A nanobody against an HPr phosphocarrier protein

A histidine sits in a loop at one edge of the site we are studying, on an HPr family phosphocarrier protein from a Lentisphaerota bacterium. In this family, that histidine carries a phosphoryl group between partner proteins. Our binder is a nanobody, numbered sequentially along its chain and not by an antibody scheme. All structures and binding outcomes here are computed, not measured.

The target sequence: MCFLREAVFLITEVKILNRLGLHARPAALVAQCAAKFEAAISLTAQSGEAADAKSILSLLMLGAPCGSVLTLEAQGCDEAEALQVLSGLFAGKFDED

The starting nanobody: EVQLVESGGGLVQPGGSLRLSCAASGFTISTYVMAWFRQAPGKEREFVAESLIDGKINYGASVVGRFTMSRDDSKNTVYLQMNSLRAEDTAVYYCAALSLANPYNDDLYWGQGTLVTVSS

Backbone model:
């Protein structure tokens, strides 16, 4: 149950650590995980290009290669858990490599 | 040969509605992620809507509540119903398809686009 109070933004940096980068498989893992949360979740490249983390194609279009640093933002009642779980996917290299 | 052919674009007044279609050939959409994107002049391509294989549909924040995506596997076609149109919805709308059969191989297909103009 979420309290109906002023929304807060949580922002963190994530790094693409797997050799193949944010290709279709990691994009699908991120989108499927993000879809479990109520929060609005975005992933923004250093260029300023933003992707909706719940869309596989939106994430894939970022084309983020290995070594990229991205901004992960969540806004909603479960924003803290969303960021924690999603950051884990990046840190774990999407179980690649 | 894989093709995605969008149709239904045109000129519409603010507050109006328009329905886009994307007919697919050369593959069966039932196992594809299908999506709509749009690109306004001088802007980057923007996510509009995405239909997952399990039927879940996600929308871009700028269109949620106004646009409805659907898919009809029997006609191998996806649709975008656009209601309460605004001038900022003016763009070329693209249909896209992604196969997840080989997740390491990005088989992403695009249509040629259909122009939607929202203007008085």
């Amino acid at each position: 149950m979420c309290f109906l109070r002023e929304a807060v933004f949580l922002i963190t940096e994530v790094k693409i650590l797997n050799r193949l980068g944010l290709h279709a498989r990691p994009a699908a893992l991120v989108a499927q995980c993000a879809a479990k949360f109520e929060a609005a979740i975005s992933l923004t490249a250093q260029s300023g290009e933003a992707a909706d983390a719940k869309s596989i194609l939106s994430l894939l279009m970022l084309g983020a290669p290995c070594g990229s640093v991205l901004t992960l933002e969540a806004q909603g009642c479960d924003e803290a858990e969303a960021l924690q779980v999603l950051s884990g996917l990046f840190a774990g290299k999407f179980d690649e490599d | 040969e894989v093709q995605l052919v969008e149709s239904g674009g045109g000129l519409v007044q603010p507050g109006g509605s328009l329905r886009l279609s994307c007919a697919a050939s050369g593959f069966t959409i039932s196992t594809y992620v299908m999506a709509w994107f749009r690109q306004a002049p001088g802007k980057e391509r923007e996510f509009v809507a995405e239909s997952l294989i399990d039927g879940k549909i996600n929308y871009g924040a700028s269109v949620v509540g106004r646009f409805t995506m659907s898919r009809d596997d029997s006609k191998n076609t996806v649709y975008l119903q656009m209601n309460s149109l605004r001038a900022e919805d003016t763009a070329v709308y693209y249909c896209a398809a992604l196969s997840l059969a080989n997740p390491y191989n990005d088989d992403l297909y695009w249509g040629q686009g259909t122009l939607v103009t929202v203007s008085s």

The target's histidine is His23, and a helix begins just after it with Ala24 and Arg25. Nearby, a loop bearing Lys54 and Ser55 leads into a helical stretch that displays the hydrophobic Ile56, Leu57, Leu60 and Met61. The nanobody meets this surface with CDR2, CDR3 and part of its framework. Each step alters the template, meaning the best design so far, and is judged against it.

We begin with isoleucine in place of the binder's Leu52, in CDR2, and phenylalanine in place of its Tyr59. The old residues only graze the target's Ile56 and Asp52, respectively. The variant is predicted to associate about as readily as the template, which stays. Both light contacts remain, as suits conservative changes at the rim.

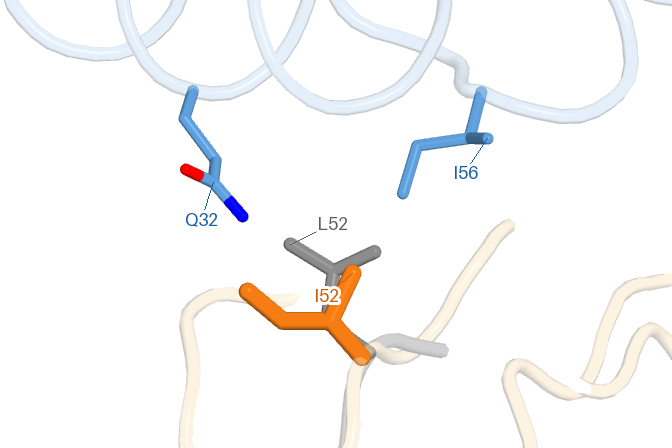
Isoleucine in place of Leu52 near the target's Gln32 and Ile56, with the old side chain gray, the new one orange and target residues blue. Throughout, dashed lines are the polar contacts of just the one model drawn; a bond that most other predictions lack is treated as absent in the text.

Next comes arginine in place of Asn102, a CDR3 residue with no lasting target contact. Predicted engagement persists essentially unchanged, and we keep the template. The arginine finds no partner either, although the binder's Leu100 settles against the target's Ala24. The added charge probably faces solvent.

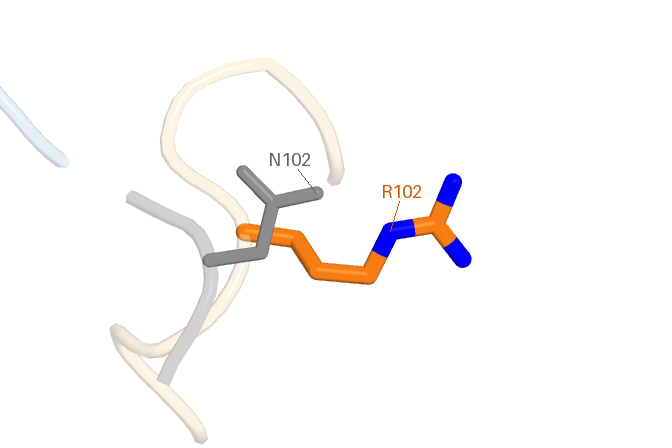
Arginine in place of Asn102, with no target residue close enough to draw.

Now take isoleucine in place of Leu98, which rests in CDR3 against the target's Leu57 and Leu60. The modelled grip neither tightens nor loosens appreciably, so the leucine stays. Isoleucine keeps Leu57 but loses Leu60, suggesting some tolerance in how this hydrophobic patch is covered.

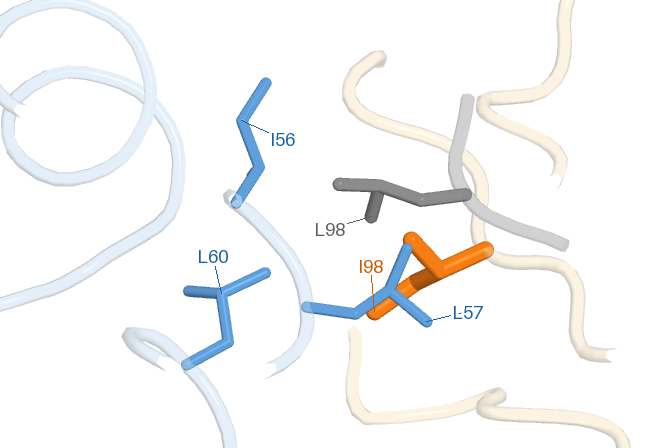
Isoleucine in place of Leu98, beside the target's Ile56, Leu57 and Leu60.

The next step puts leucine in place of Glu50 and asparagine in place of Tyr104. Glu50, in CDR2, hydrogen-bonds to the target's Ser55 and to the backbone of Ile56 and Leu57, while Tyr104, in CDR3, lies against the target's Leu20, His23 and Arg25. Think of this pair as a large downgrade to predicted binding, and set it aside. No reliable pose emerges. Hydrogen bonds and aromatic packing are removed together, so we cannot yet divide the blame.

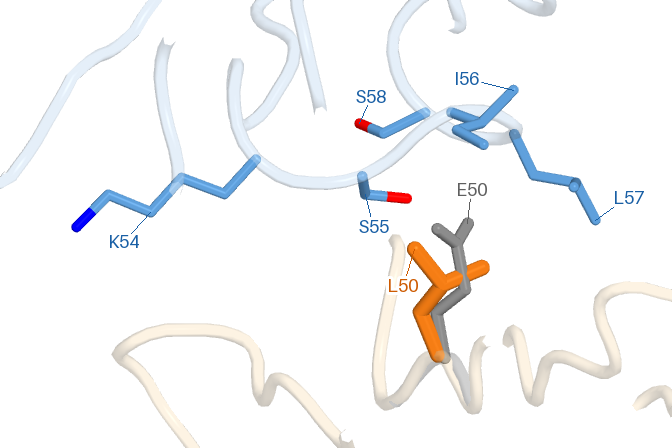
Leucine in place of Glu50, laid onto the template's pose beside target residues Lys54 through Ser58.

Consider tryptophan in place of Val33, in CDR1, with valine in place of Leu98. Val33 brushes the target's Ile56 and Leu57, and Leu98 covers its Leu57 and Leu60. The binder's predicted hold is far weaker, and the template stands. The complex cannot be placed with confidence. Tryptophan may crowd the helix, or valine may be too short to cover it; this step does not separate the two.

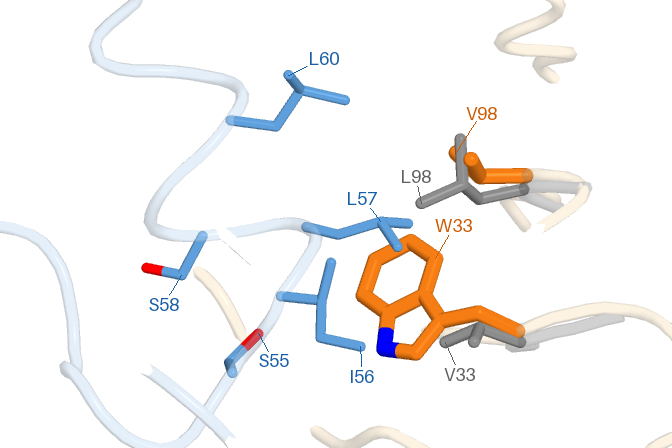
Tryptophan in place of Val33 and valine in place of Leu98, laid onto the template's pose near the target's Ile56, Leu57 and Leu60.

We turn to glutamine in place of Asn58 and histidine in place of Pro103. Asn58, in CDR2, hydrogen-bonds to the backbone of the target's Lys54. Pro103, in CDR3, bonds through its own backbone to the target's His23 and Arg25. The variant is expected to associate about as readily as the template and is not adopted. Glutamine merely skims the target's Ala35 and Lys54, and histidine skims His23. The lost hydrogen bonds apparently contribute little, perhaps because water can replace them at the edge.

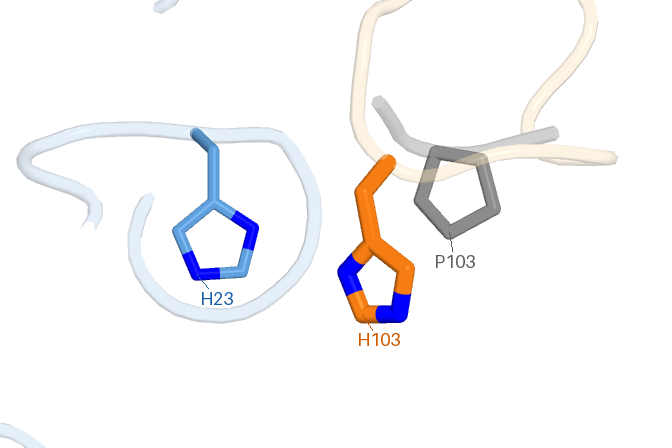
Histidine in place of Pro103 beside the target's His23, with the old binder laid onto the new pose.

Now we put valine in place of Glu50, the partner of the target's Ser55 and the backbone just beyond it. Predicted engagement wanes sharply, so glutamate stays. There is no dependable pose, and this time a single substitution is responsible. The first turn of a helix exposes backbone NH groups and a partial positive charge. A carboxylate likely satisfies these at the target's Ile56 and Leu57, which valine cannot do.

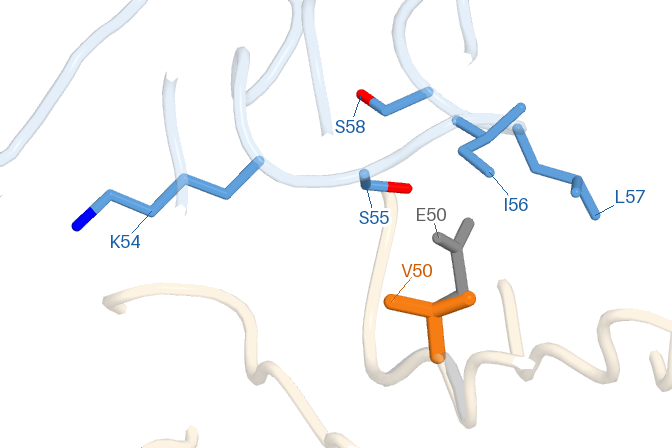
Valine in place of Glu50, laid onto the template's pose beside target residues Lys54 through Ser58.

The following step has tryptophan in place of both Lys56 and Tyr104. The binder's Lys56, in CDR2, leans on the target's Ala35, and Tyr104 on its Leu20, His23 and Arg25. The computed grip is about the same, and the template is retained. Trp56 only grazes Ala35, and Trp104 makes no consistent contact. The tyrosine's packing thus looks dispensable, which points to Glu50 as the likelier cause when those two changed together.

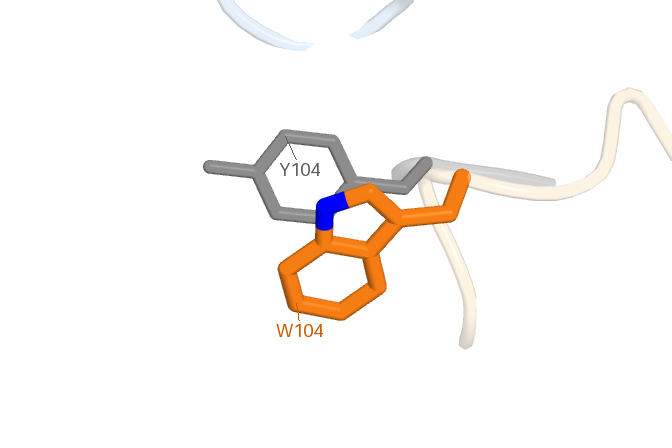
Tryptophan in place of Tyr104, with the old binder laid onto the new pose and no target residue close enough to draw.

Within CDR3, take glutamate in place of Asp106 and tyrosine in place of Leu108. Asp106 hydrogen-bonds to the backbone of the target's Ala24, and Leu108 touches its Leu57. Think of these substitutions as an upgrade to predicted binding; the variant becomes the template. Glu106 trades the hydrogen bond for packing against Leu60, Tyr108 spans Leu57 and Met61, and the binder's Leu98 now also reaches the target's Ile56. Fuller coverage of the hydrophobic helix is a plausible reason, though neither substitution can be credited alone.

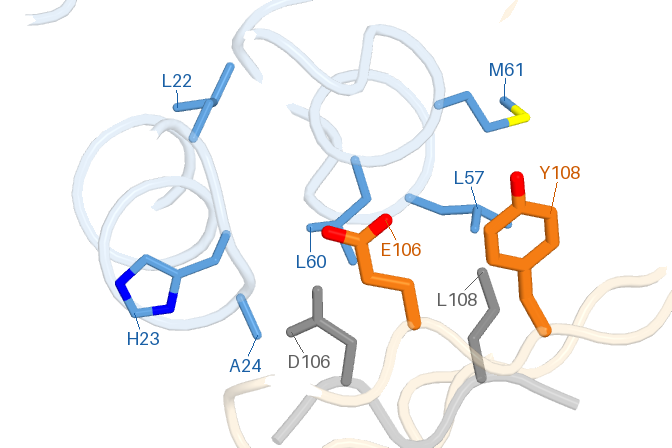
Glutamate in place of Asp106 and tyrosine in place of Leu108, near the target's His23, Ala24, Leu57, Leu60 and Met61.

On this template we put serine in place of Glu50, which still bonds to the target's Ser55, Ile56 and Leu57. The modelled hold is much weaker, and serine is dropped. No convincing pose is found. Serine can form hydrogen bonds, but it is short and uncharged, so polarity alone appears insufficient.

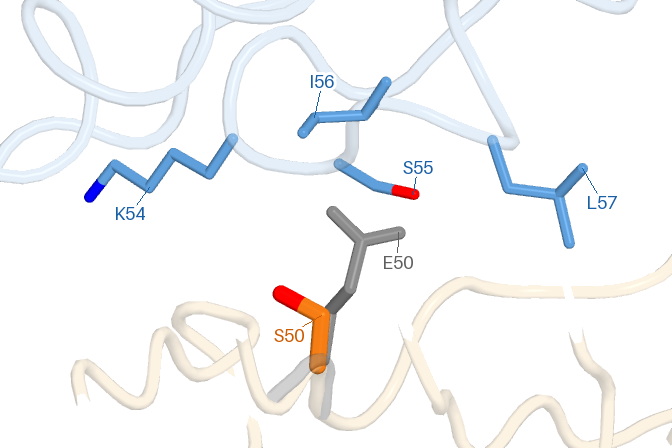
Serine in place of Glu50, laid onto the template's pose beside target residues Lys54 through Leu57.

Next is asparagine in place of Glu50, at the start of that same helix, with lysine in place of Leu100, a CDR3 residue lightly touching the target's Ala24. The variant is predicted to associate far less readily, and the template stays. The pose is again uncertain. A shorter, neutral amide would be a poor stand-in for the carboxylate, although the lysine may contribute too.

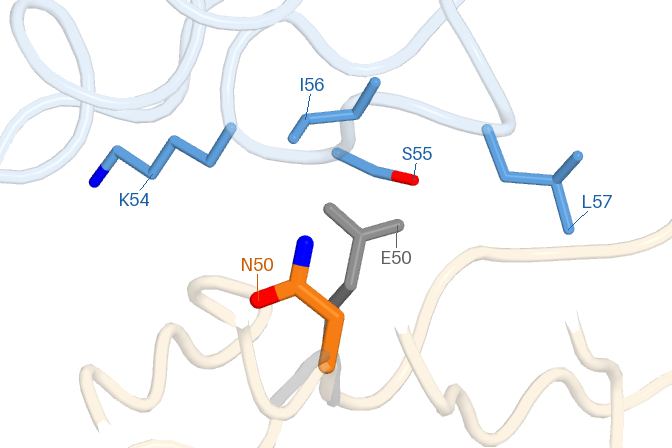
Asparagine in place of Glu50, laid onto the template's pose beside target residues Lys54 through Leu57.

Now consider tyrosine in place of Leu100 and proline in place of Tyr104. In this template they replace a light contact with the target's Ala24 and packing against its Leu20. Computed engagement persists at about the same level, and neither is carried forward. Tyr100 sits more fully on Ala24, and Pro104 meets His23. This edge seems to accept quite different shapes without rewarding them.

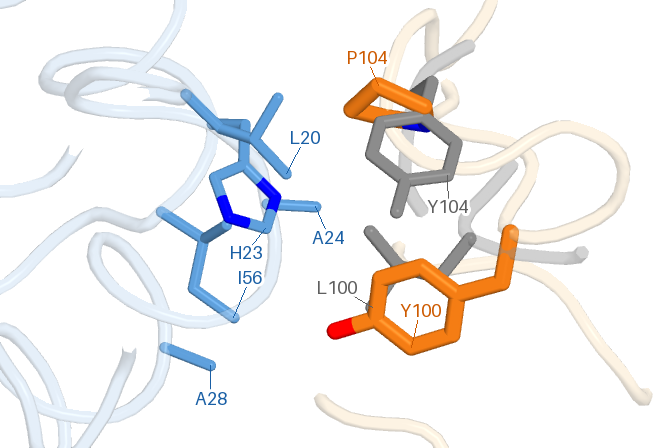
Tyrosine in place of Leu100 and proline in place of Tyr104, near the target's Leu20, His23 and Ala24.

We then take valine in place of Ala96 and histidine in place of Tyr108, both in CDR3. Ala96 just reaches the target's Leu57, while Tyr108 covers Leu57 and Met61. The predicted grip loosens, so the template is kept. Both new residues contact Leu57, but histidine loses Met61. A smaller, more polar ring may cover the patch less well, though crowding by valine could also matter.

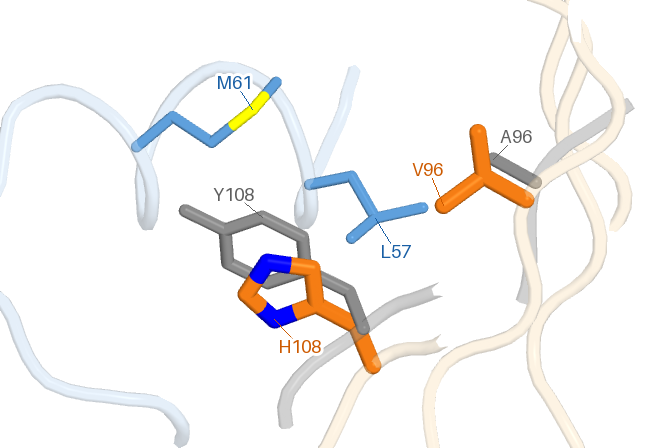
Valine in place of Ala96 and histidine in place of Tyr108, beside the target's Leu57 and Met61.

Another step puts tyrosine in place of Glu50, opposite the target's Ser55 and the backbone of Ile56 and Leu57. Think of it as a severe downgrade to predicted binding; glutamate remains. No trustworthy pose results. Tyrosine has length and a hydroxyl, but it is bulky and neutral. Every replacement tried here lacks the negative charge, consistent with a need for a carboxylate.

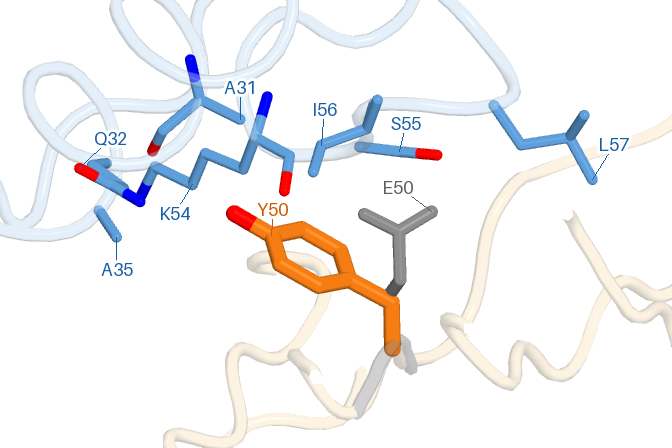
Tyrosine in place of Glu50, laid onto the template's pose near the target's Ala35 and Lys54 through Leu57.

Now we put aspartate in place of Leu100, which only brushes the target's Ala24. The binder's computed hold is far weaker, and leucine stays. Aspartate makes no stable contact, and the binder's Leu98 loses the target's Ile56. Such small contact changes hardly explain so large an effect. Since tyrosine was tolerated, a charge here may be costly to bury or may unsettle CDR3.

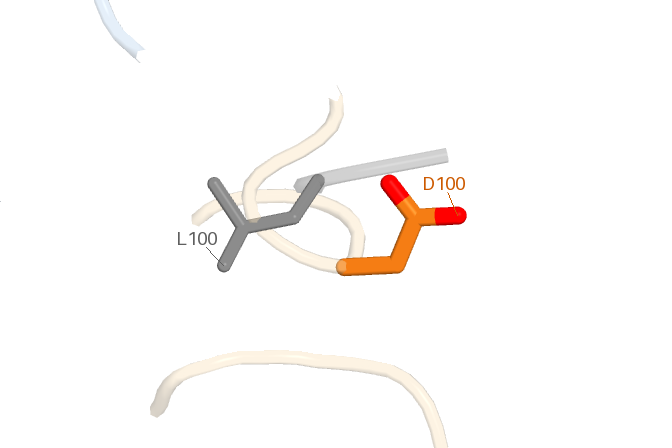
Aspartate in place of Leu100, with the old binder laid onto the new pose and no target residue close enough to draw.

Return to CDR2 for proline in place of Leu52, which in this template rests against the target's Ile56. The variant is predicted to associate more readily and becomes the template. Proline has no regular target contact, but the binder's Lys56 gains a hydrogen bond to the backbone of the target's Ala35. The benefit is probably indirect: proline restricts the backbone and may set the loop in a useful shape, which the earlier isoleucine would not.

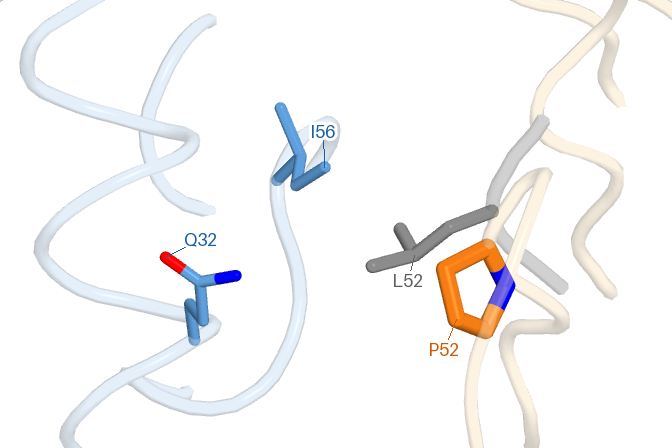
Proline in place of Leu52, near the target's Gln32 and Ile56.

This design is the best overall, carrying Pro52, Glu106 and Tyr108. It is predicted to bind far better than the starting nanobody, with a confidently modelled interface.

Its sequence: EVQLVESGGGLVQPGGSLRLSCAASGFTISTYVMAWFRQAPGKEREFVAESPIDGKINYGASVVGRFTMSRDDSKNTVYLQMNSLRAEDTAVYYCAALSLANPYNEDYYWGQGTLVTVSS

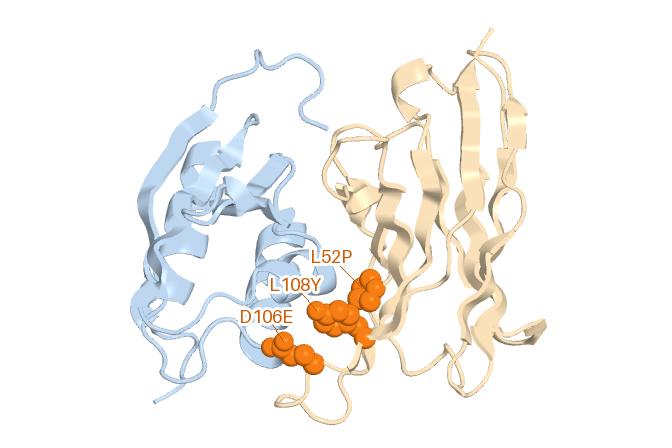
The final complex, with the target pale blue, the binder pale orange and side chains that differ from the start as orange spheres.

What does this target want? The predictions favor, above all, glutamate at binder position 50, facing the target's Ser55 and the backbone of Ile56 and Leu57. Around it they favor broad coverage of the target's Leu57, Leu60 and Met61, supplied by leucine or isoleucine at binder position 98 and by Glu106 together with Tyr108. The framework's Phe37 and Trp110 also lie on this patch, and Phe47 lies by the target's Ser55, though none of these was varied. Proline is favored at binder position 52, and an uncharged, largely hydrophobic side chain at 100. Binder positions 102 to 104, toward the target's histidine, appear permissive.

The predictions argue against neutral replacements for the binder's Glu50, aspartate at position 100, and the pairings of Trp33 with Val98 and Val96 with His108.